Changing a nanobody against a DUF3293 domain-containing protein

The surface this nanobody covers is part helix and part loop, with hydrophobic side chains set among acidic and basic ones. It belongs to a DUF3293 domain-containing protein from Pseudomonadota. All structures and effects on binding described here are computed predictions, not laboratory measurements.

Target sequence: MTLKVGLFSSALANLHKTFHVECSVFTTAFNPFSCVVDDDINIARQALLKQDLLEQGLIFIEGIGRHPSGNWPGEPSLLVLGVPLKAAKNLGTRYEQNAVIWNGLDAVPQLMLLR

Starting nanobody: DVQLVESGGGLVQAGGSLRLSCAASGFTFSDHIMYWGRQAPGKGREWVSGINLKPGVTAYASSVKGRFTISRDNAKNTLYLQMNNLKPEDTALYYCVKNRVTPDSPPLGGRDAYYWGQGTQVTVSS

A model of the two together, with the target as the first chain:
């Protein structure tokens, strides 16, 4: 399944239906404020994000965030199910991100700027 | 003027315990994820543990999970690492670590993306 900002995704709509959720957020803890940092620190940050989600009882699916150019391996990322927009923005801010991709009822991914 | 000052290191026999402290100043401590890192002799720096803002969500490197406990006291601007069942391979200089990057900073890479304290030495004898 590939999510593209601004494009309807039938796979995303089906995923939301299957898990009985109306929304989701695609985010990461990698590379705070879009600055490339050491891999060991990015692994630590992602481990913190996963633990945070588990303690909240949230279901997530592992994925890869890529730039539109597609030339490099991308960032390990998480599709977190059932996260309303305000909570999604708070989550992204907590992990020092510039934006998150939030998905509502229409299953059209939206880039939500946090700064 | 971000300052991170570690203390509590020392010489301890294998199986022993130590508690490290990091006094933080120059930023709003409670707003930031904090980490412990370490550097063993002749090796690169590695992360040891991390802790979120609130409610204190934590993560650990596999080599220390179950033996080390990270905690924080936001009222005292202090980060802690309780180290139990210490092993000779835990011998290292231990650092308190904070993200240096801001939305307005120039691109920073690698270790320059973080403030590292001066470190406190932990030596575990067999």
């Amino acid at each position: 399944m590939t999510l593209k900002v601004g494009l309807f995704s039938s796979a995303l709509a089906n995923l939301h239906k299957t898990f009985h959720v109306e929304c989701s957020v695609f985010t990461t803890a990698f590379n705070p404020f879009s600055c490339v940092v050491d891999d060991d620190i990015n692994i630590a940050r992602q481990a913190l994000l996963k633990q945070d989600l588990l303690e909240q009882g949230l279901i997530f699916i592992e994925g890869i965030g890529r730039h539109p150019s597609g030339n490099w391996p991308g960032e390990p990322s998480l599709l977190v199910l059932g996260v309303p927009l305000k909570a999604a923005k708070n989550l992204g801010t907590r992990y020092e991100q510039n934006a998150v991709i939030w998905n509502g009822l229409d299953a059209v991914p939206q880039l939500m700027l946090l700064r | 003027d971000v300052q991170l000052v570690e203390s509590g290191g020392g010489l301890v026999q294998a199986g022993g315990s130590l508690r490290l402290s990091c006094a933080a100043s120059g930023f709003t401590f409670s707003d930031h994820i904090m980490y412990w890192g370490r550097q063993a002799p002749g090796k690169g720096r590695e992360w040891v543990s991390g802790i979120n803002l609130k409610p204190g969500v934590t993560a650990y490197a596999s080599s220390v999970k179950g033996r080390f406990t990270i905690s924080r006291d936001n009222a005292k601007n202090t980060l802690y690492l309780q180290m139990n069942n210490l092993k000779p391979e835990d011998t290292a200089l231990y650092y308190c670590v904070k993200n240096r990057v801001t939305p307005d900073s120039p691109p920073l890479g690698g270790r320059d993306a973080y403030y590292w304290g001066q470190g406190t030495q932990v030596t575990v004898s067999s």

Residues are numbered sequentially along each chain, not by an antibody scheme. In the starting model, the binder's Tyr35, Trp47, Val57 and Ala59 lie along a helical stretch of the target from Asp40 to Asp52. Binder Ile33 and Asn52 meet the target at Arg94 and Tyr95, while CDR3, the third binding loop, covers target loop residues including Pro32, Phe33 and Arg115. Each trial changes the parent, the best design so far, and a change is carried forward only if it ranks better.

Q: Trial 1 makes Lys54→Leu in the binder's CDR2. How does it fare?

A: It ranks worse than the parent. Lys54 has no stable partner on the target, and with leucine the binder cannot be placed reliably. The contacts do not explain the loss.

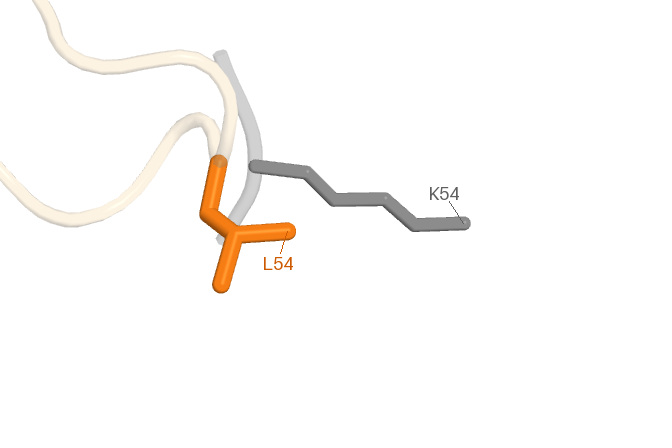
Lys54→Leu, with the old side chain gray and the new one orange; target residues are blue in close-ups, but none is near enough to appear here. The close-ups each come from a single predicted structure, whose polar contacts are dashed; the text follows the consensus of the predictions, so the two can differ.

Q: What follows from Pro103→Ala in CDR3, in trial 2?

A: A predicted loss. Proline rests against the target's Phe33 and Arg115, whereas the alanine variant has no dependable pose. Alanine offers less surface and frees the backbone, either of which might unsettle this loop.

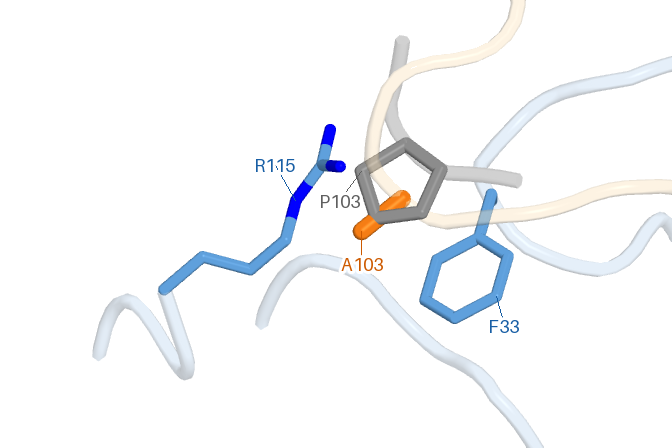
Pro103→Ala beside the target's Phe33 and Arg115.

Q: Trial 3 makes Gly110→Asn, also in CDR3. Better or worse?

A: Worse. Glycine only grazes the target's Val36, Val37 and Asp38, and the placement becomes uncertain with asparagine. The loop may need glycine's small size or its unusual backbone angles.

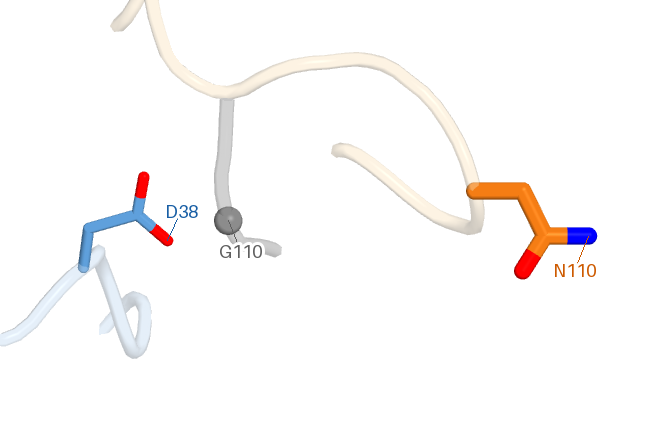
Gly110→Asn laid onto the parent's pose, near the target's Asp38.

Q: How does Ile33→Pro in CDR1 compare, in trial 4?

A: The variant ranks worse. Isoleucine lies against the target's Tyr95, and no trustworthy complex emerges with proline. Proline restricts the backbone and lacks an amide hydrogen, so it may distort this segment.

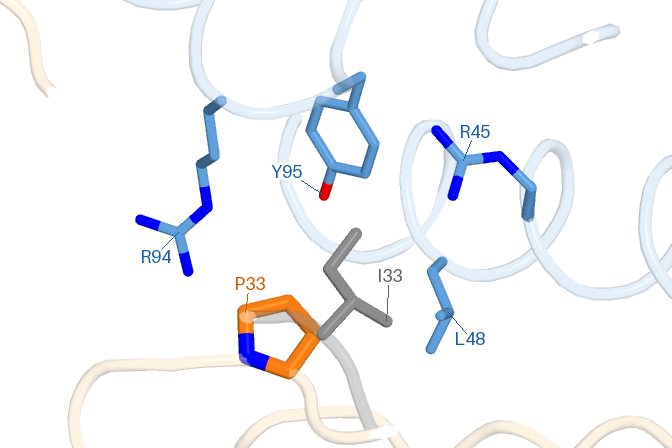
Ile33→Pro with the target's Arg45, Leu48, Arg94 and Tyr95.

Q: Trial 5 makes Asn99→Leu in CDR3. What happens?

A: The predicted gain is large, and this design becomes the parent. Asparagine touches the target's Pro32 and hydrogen-bonds to its Glu96. Leucine gives up that bond but lies against target Pro32, Ile41 and Arg45. A proline ring, an isoleucine and the hydrocarbon stem of an arginine probably suit a nonpolar side chain better than an amide.

Elsewhere, binder Tyr35 gains contact with target Ile41, and the binder's own Arg45, in the framework, meets target Asp38 and forms a salt bridge with it. Binder Val101 loses touch with target Phe33.

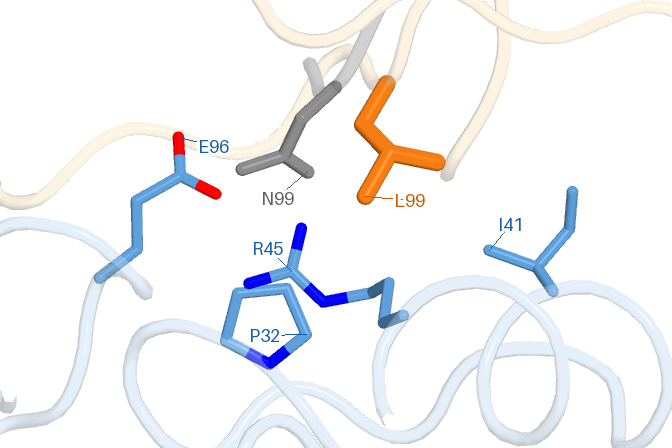
Asn99→Leu among the target's Pro32, Ile41, Arg45 and Glu96.

Q: What does Asn52→Gly in CDR2 do in trial 6?

A: It ranks better and joins Leu99 in the parent. Asparagine's hydrogen bond to the target's Tyr95 disappears, and glycine merely brushes target Leu48. However, binder Lys54 now reaches target Arg94, binder Val57 reaches target Leu48, and binder Asp104 forms a salt bridge with target Arg115, while binder Arg45 fits less closely against target Asp38. Removing the side chain may let its CDR2 neighbours settle onto the target.

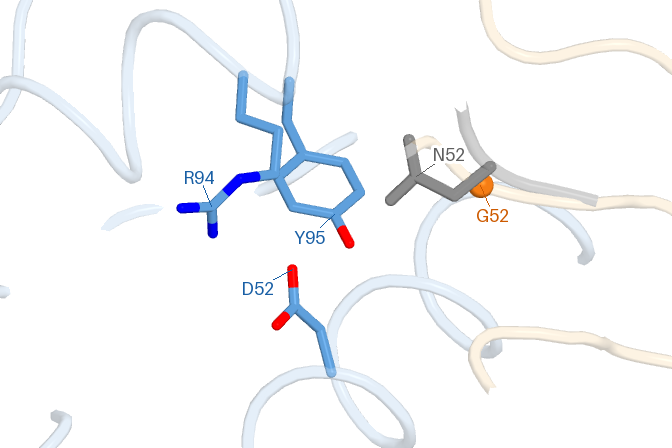
Asn52→Gly with the target's Asp52, Arg94 and Tyr95.

Q: Trial 7 makes Ala59→Asp in CDR2. How does it rank?

A: Far worse. Alanine's methyl group sits against Ala47 and Leu48 on the target helix, and the aspartate variant finds no reliable placement. Pressing a charge onto this nonpolar patch probably strips away its water without supplying a partner.

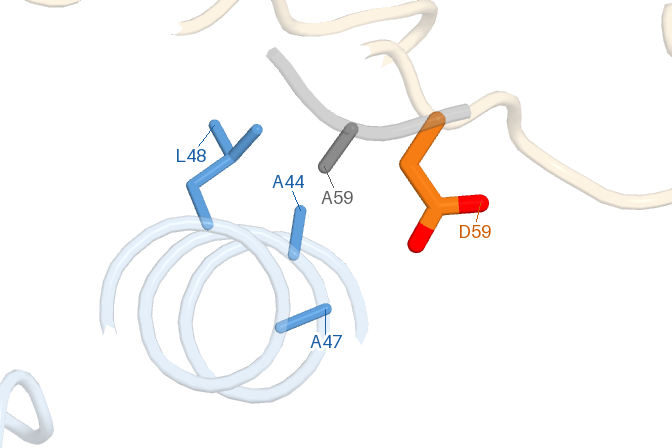
Ala59→Asp facing the target's Ala44, Ala47 and Leu48.

Q: What comes of Pro103→Phe in CDR3, in trial 8?

A: A large predicted loss. Phenylalanine still touches the target's Phe33 and Arg115, but the backbone hydrogen bond to Arg115 goes and the binder shifts position. Salt bridges also break, from binder Arg45 to target Asp38 and Asp40 and from binder Asp104 to target Arg115. The rigid, bulky ring may fit only by displacing the rest of the interface.

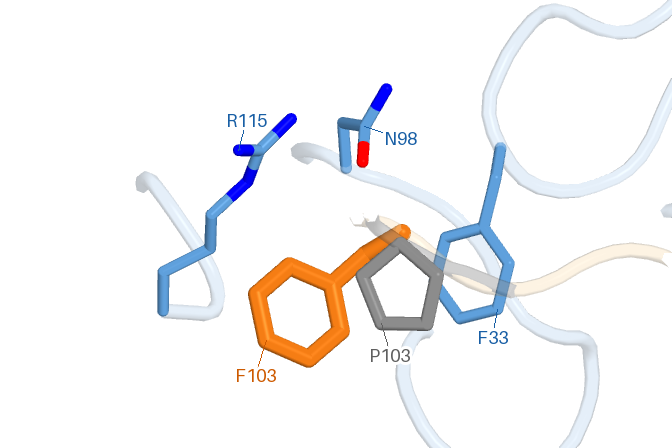
Pro103→Phe with the target's Phe33, Asn98 and Arg115.

Q: Trial 9 makes Ile33→Met in CDR1. What is the effect?

A: The ranking is about the same, so Ile33 stays. Methionine keeps isoleucine's contact with the target's Tyr95, though binder Tyr35 loses target Ile41. Another hydrophobic chain of similar size apparently does the same job.

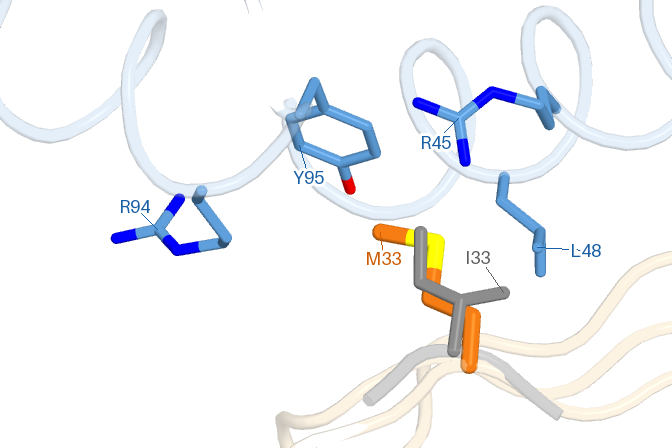
Ile33→Met near the target's Arg45, Leu48, Arg94 and Tyr95.

Q: How does Gly56→Lys in CDR2 fare in trial 10?

A: It roughly ties with the parent. Both residues only skim the target's Gln51 and Glu55, and binder Lys54 no longer lies against target Arg94. The new lysine forms no salt bridge, which suggests that having an opposite charge nearby is not enough.

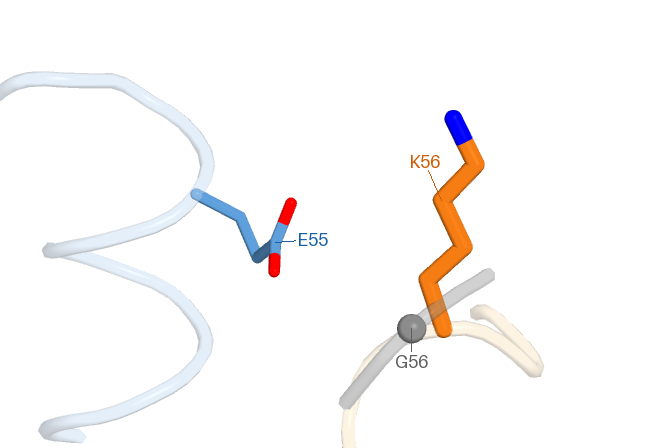
Gly56→Lys near the target's Glu55.

Q: Trial 11 makes Asp104→Glu in CDR3. What results?

A: Neither a predicted gain nor a loss. Aspartate forms a salt bridge with the target's Arg115, while the longer glutamate holds no lasting contact. Binder Arg45 also loses its bridges to target Asp38 and Asp40. These charge pairs seem to contribute little, perhaps because water competes for them.

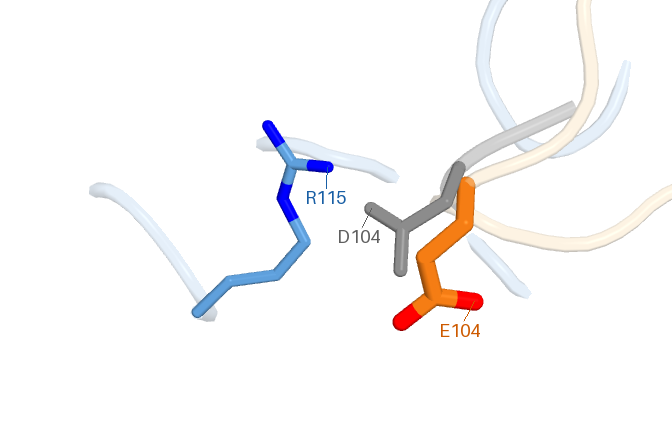
Asp104→Glu with the target's Arg115.

Q: Where does Lys54→Thr in CDR2 rank in trial 12?

A: About level with the parent. Lysine here forms a salt bridge with the target's Asp52 and lies against its Arg94, bringing positive charges close together. The shorter threonine scarcely reaches either, and binder Arg45 loses its bridge to target Asp40. Relief from repulsion may offset the lost contacts.

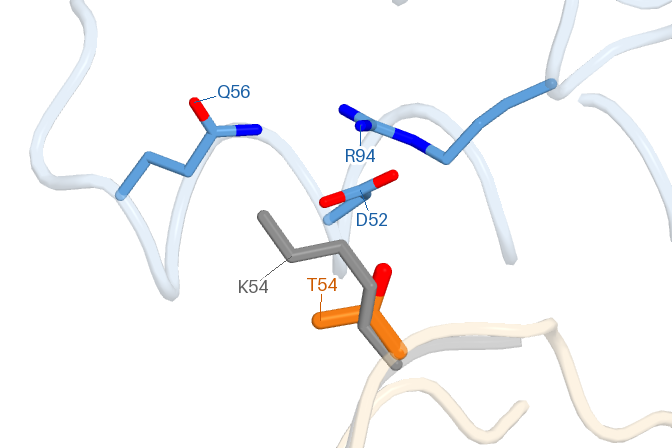
Lys54→Thr with the target's Asp52, Gln56 and Arg94.

Q: Trial 13 makes Gly50→Lys in CDR2. How does it compare?

A: It ranks far worse. Glycine lightly touches the target's Leu48, and lysine leaves the binder without a convincing pose. A long, charged side chain is probably hard to accommodate against this nonpolar face of the helix.

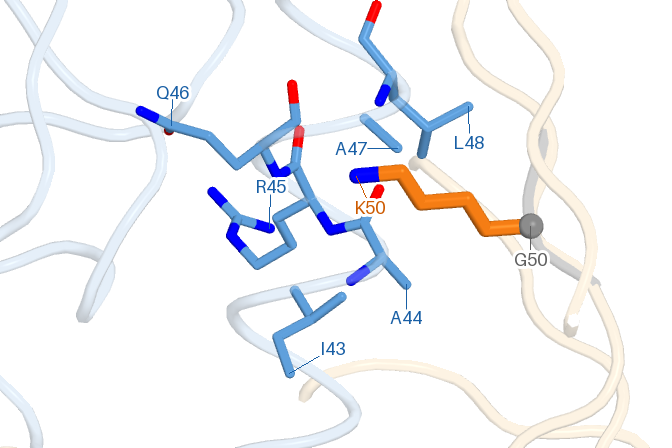
Gly50→Lys laid onto the parent's pose, beside target residues Ile43 through Leu48.

Q: What happens with Leu99→Pro in CDR3, in trial 14?

A: The predicted loss is large. Leucine fits against the target's Pro32, Ile41 and Arg45, but with proline the complex is too uncertain to read. Being nonpolar appears insufficient, since proline lacks leucine's reach and may bend the base of the loop.

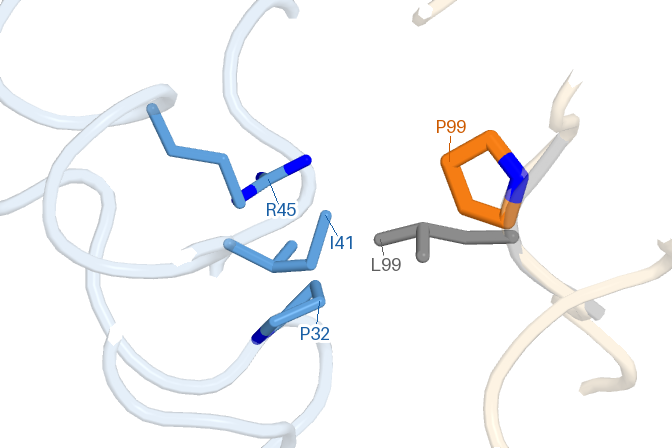
Leu99→Pro laid onto the parent's pose, with the target's Pro32, Ile41 and Arg45.

Q: Trial 15 makes Pro103→Arg in CDR3. What is the outcome?

A: The ranking hardly moves. Arginine keeps proline's contact with the target's Phe33 but loses the packing and backbone hydrogen bond with target Arg115, placing a like charge near it. Bridges from binder Asp104 to target Arg115 and from binder Arg45 to target Asp40 also go. The contacts do not explain this tolerance, though arginine may offer more surface than alanine while bending aside more easily than phenylalanine.

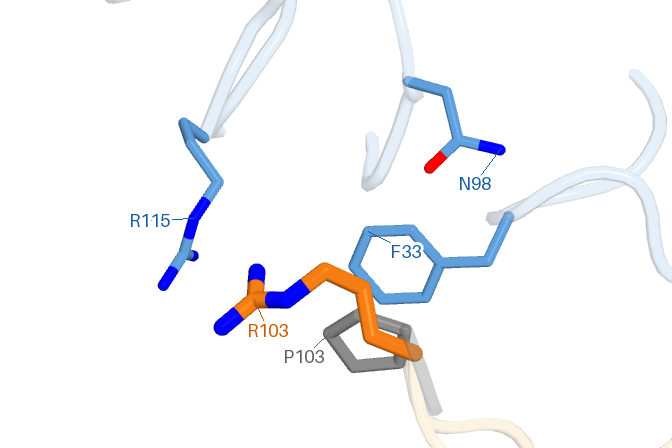
Pro103→Arg beside the target's Phe33, Asn98 and Arg115.

Q: What does Gly50→Val in CDR2 do in trial 16?

A: It comes out about even, and Gly50 stays. Where glycine just reaches the target's Leu48, valine presses on both Ala44 and Leu48, and binder Ile33 gains contact with that leucine too. In exchange, binder Trp47 loses its backbone hydrogen bond to target Asp40, and binder Ala59 loses target Leu48. A compact nonpolar group seems to fit, at some cost to its neighbours.

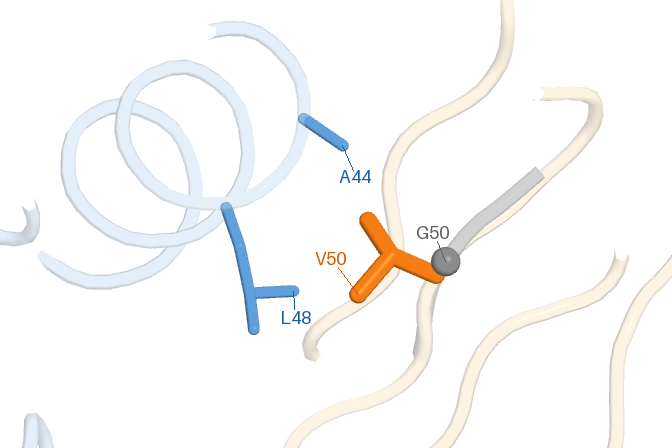
Gly50→Val facing the target's Ala44 and Leu48.

Q: Trial 17 makes Val57→Leu in CDR2. Gain or loss?

A: A predicted loss. Valine lies on the target's Leu48 and Asp52, whereas leucine lies on Gln51 and Asp52. Binder Ile33 picks up target Leu48, and binder Gly56 gains a backbone hydrogen bond to target Gln51. However, binder Ala59 leaves target Ala47, and binder Arg45 loses its bridges to target Asp38 and Asp40. The longer side chain may seat CDR2 less well on the helix's hydrophobic patch.

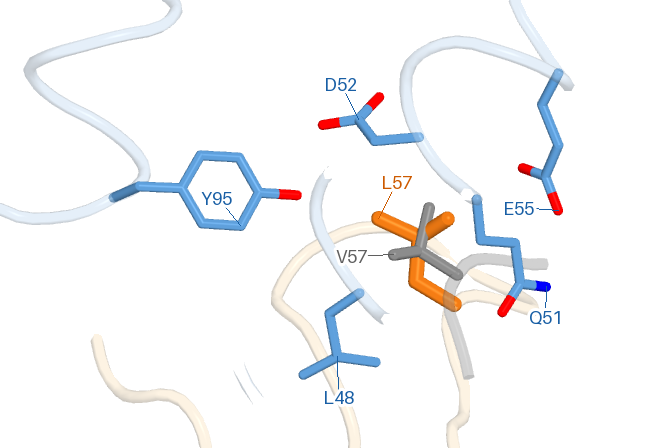
Val57→Leu with the target's Leu48, Gln51, Asp52, Glu55 and Tyr95.

Q: Trial 18 makes Lys54→Leu in CDR2 of the current parent. How does it fare?

A: It ranks better and is kept. Leucine gives up lysine's salt bridge to the target's Asp52 but stays against target Arg94 without a like charge. Threonine sheds the charge too but hardly reaches Arg94, so uncharged packing is the likely advantage. The same change ranks worse in trial 1, before Leu99 and Gly52 are present. Position 54 comes against Arg94 with Asn52→Gly, which may be what gives leucine a surface to use.

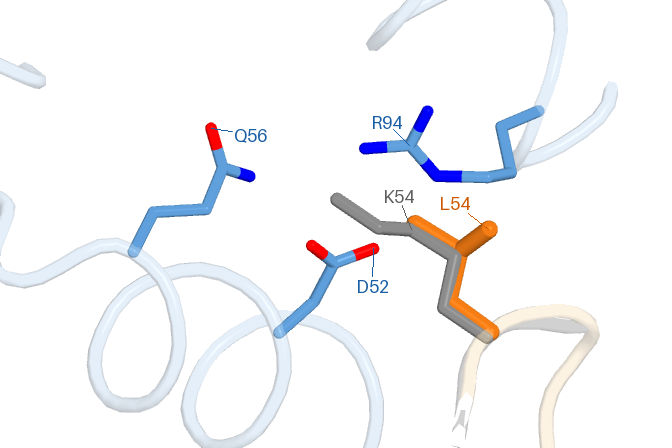
Lys54→Leu with the target's Asp52, Gln56 and Arg94.

The best design overall carries Asn52→Gly + Lys54→Leu + Asn99→Leu. It ranks far better than the start, and its interface is predicted with confidence.

Final nanobody: DVQLVESGGGLVQAGGSLRLSCAASGFTFSDHIMYWGRQAPGKGREWVSGIGLLPGVTAYASSVKGRFTISRDNAKNTLYLQMNNLKPEDTALYYCVKLRVTPDSPPLGGRDAYYWGQGTQVTVSS

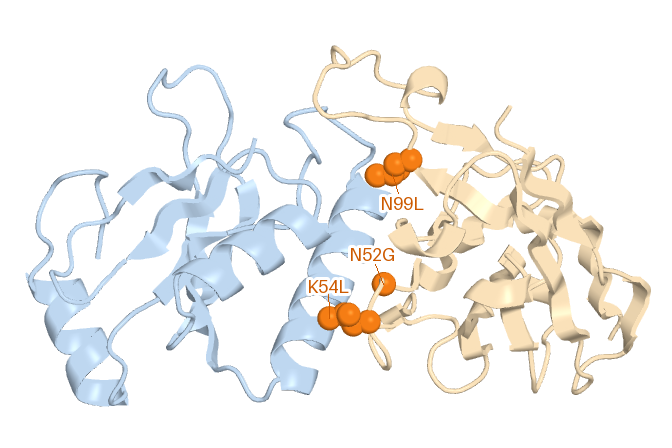
The whole final complex, with the target pale blue, the binder pale orange and the side chains that differ from the start as orange spheres.

Against this target, the predictions favor well-fitted nonpolar contact. They most strongly favor leucine at binder position 99, against target Pro32 and Arg45. They also favor glycine at 52 and, with those changes in place, leucine at 54 against target Arg94. The target's Ala47 and Leu48 suit the binder's compact Ala59 and Val57, and its Tyr95 accepts isoleucine or methionine at 33. Proline at 103 covers target Phe33 and Arg115, with arginine tolerated. Binder Tyr35, Trp47 and Tyr114 line the target from Asp38 to Arg45, although no trial tests their importance.

The predictions disfavor charge facing the nonpolar side of the helix (Lys50 or Asp59 in the binder), proline at 33 or 99, alanine or phenylalanine at 103, leucine at 57 and asparagine at 110. Several salt bridges can go with no predicted cost, so the shape and fit of the nonpolar contacts appear to deserve attention first.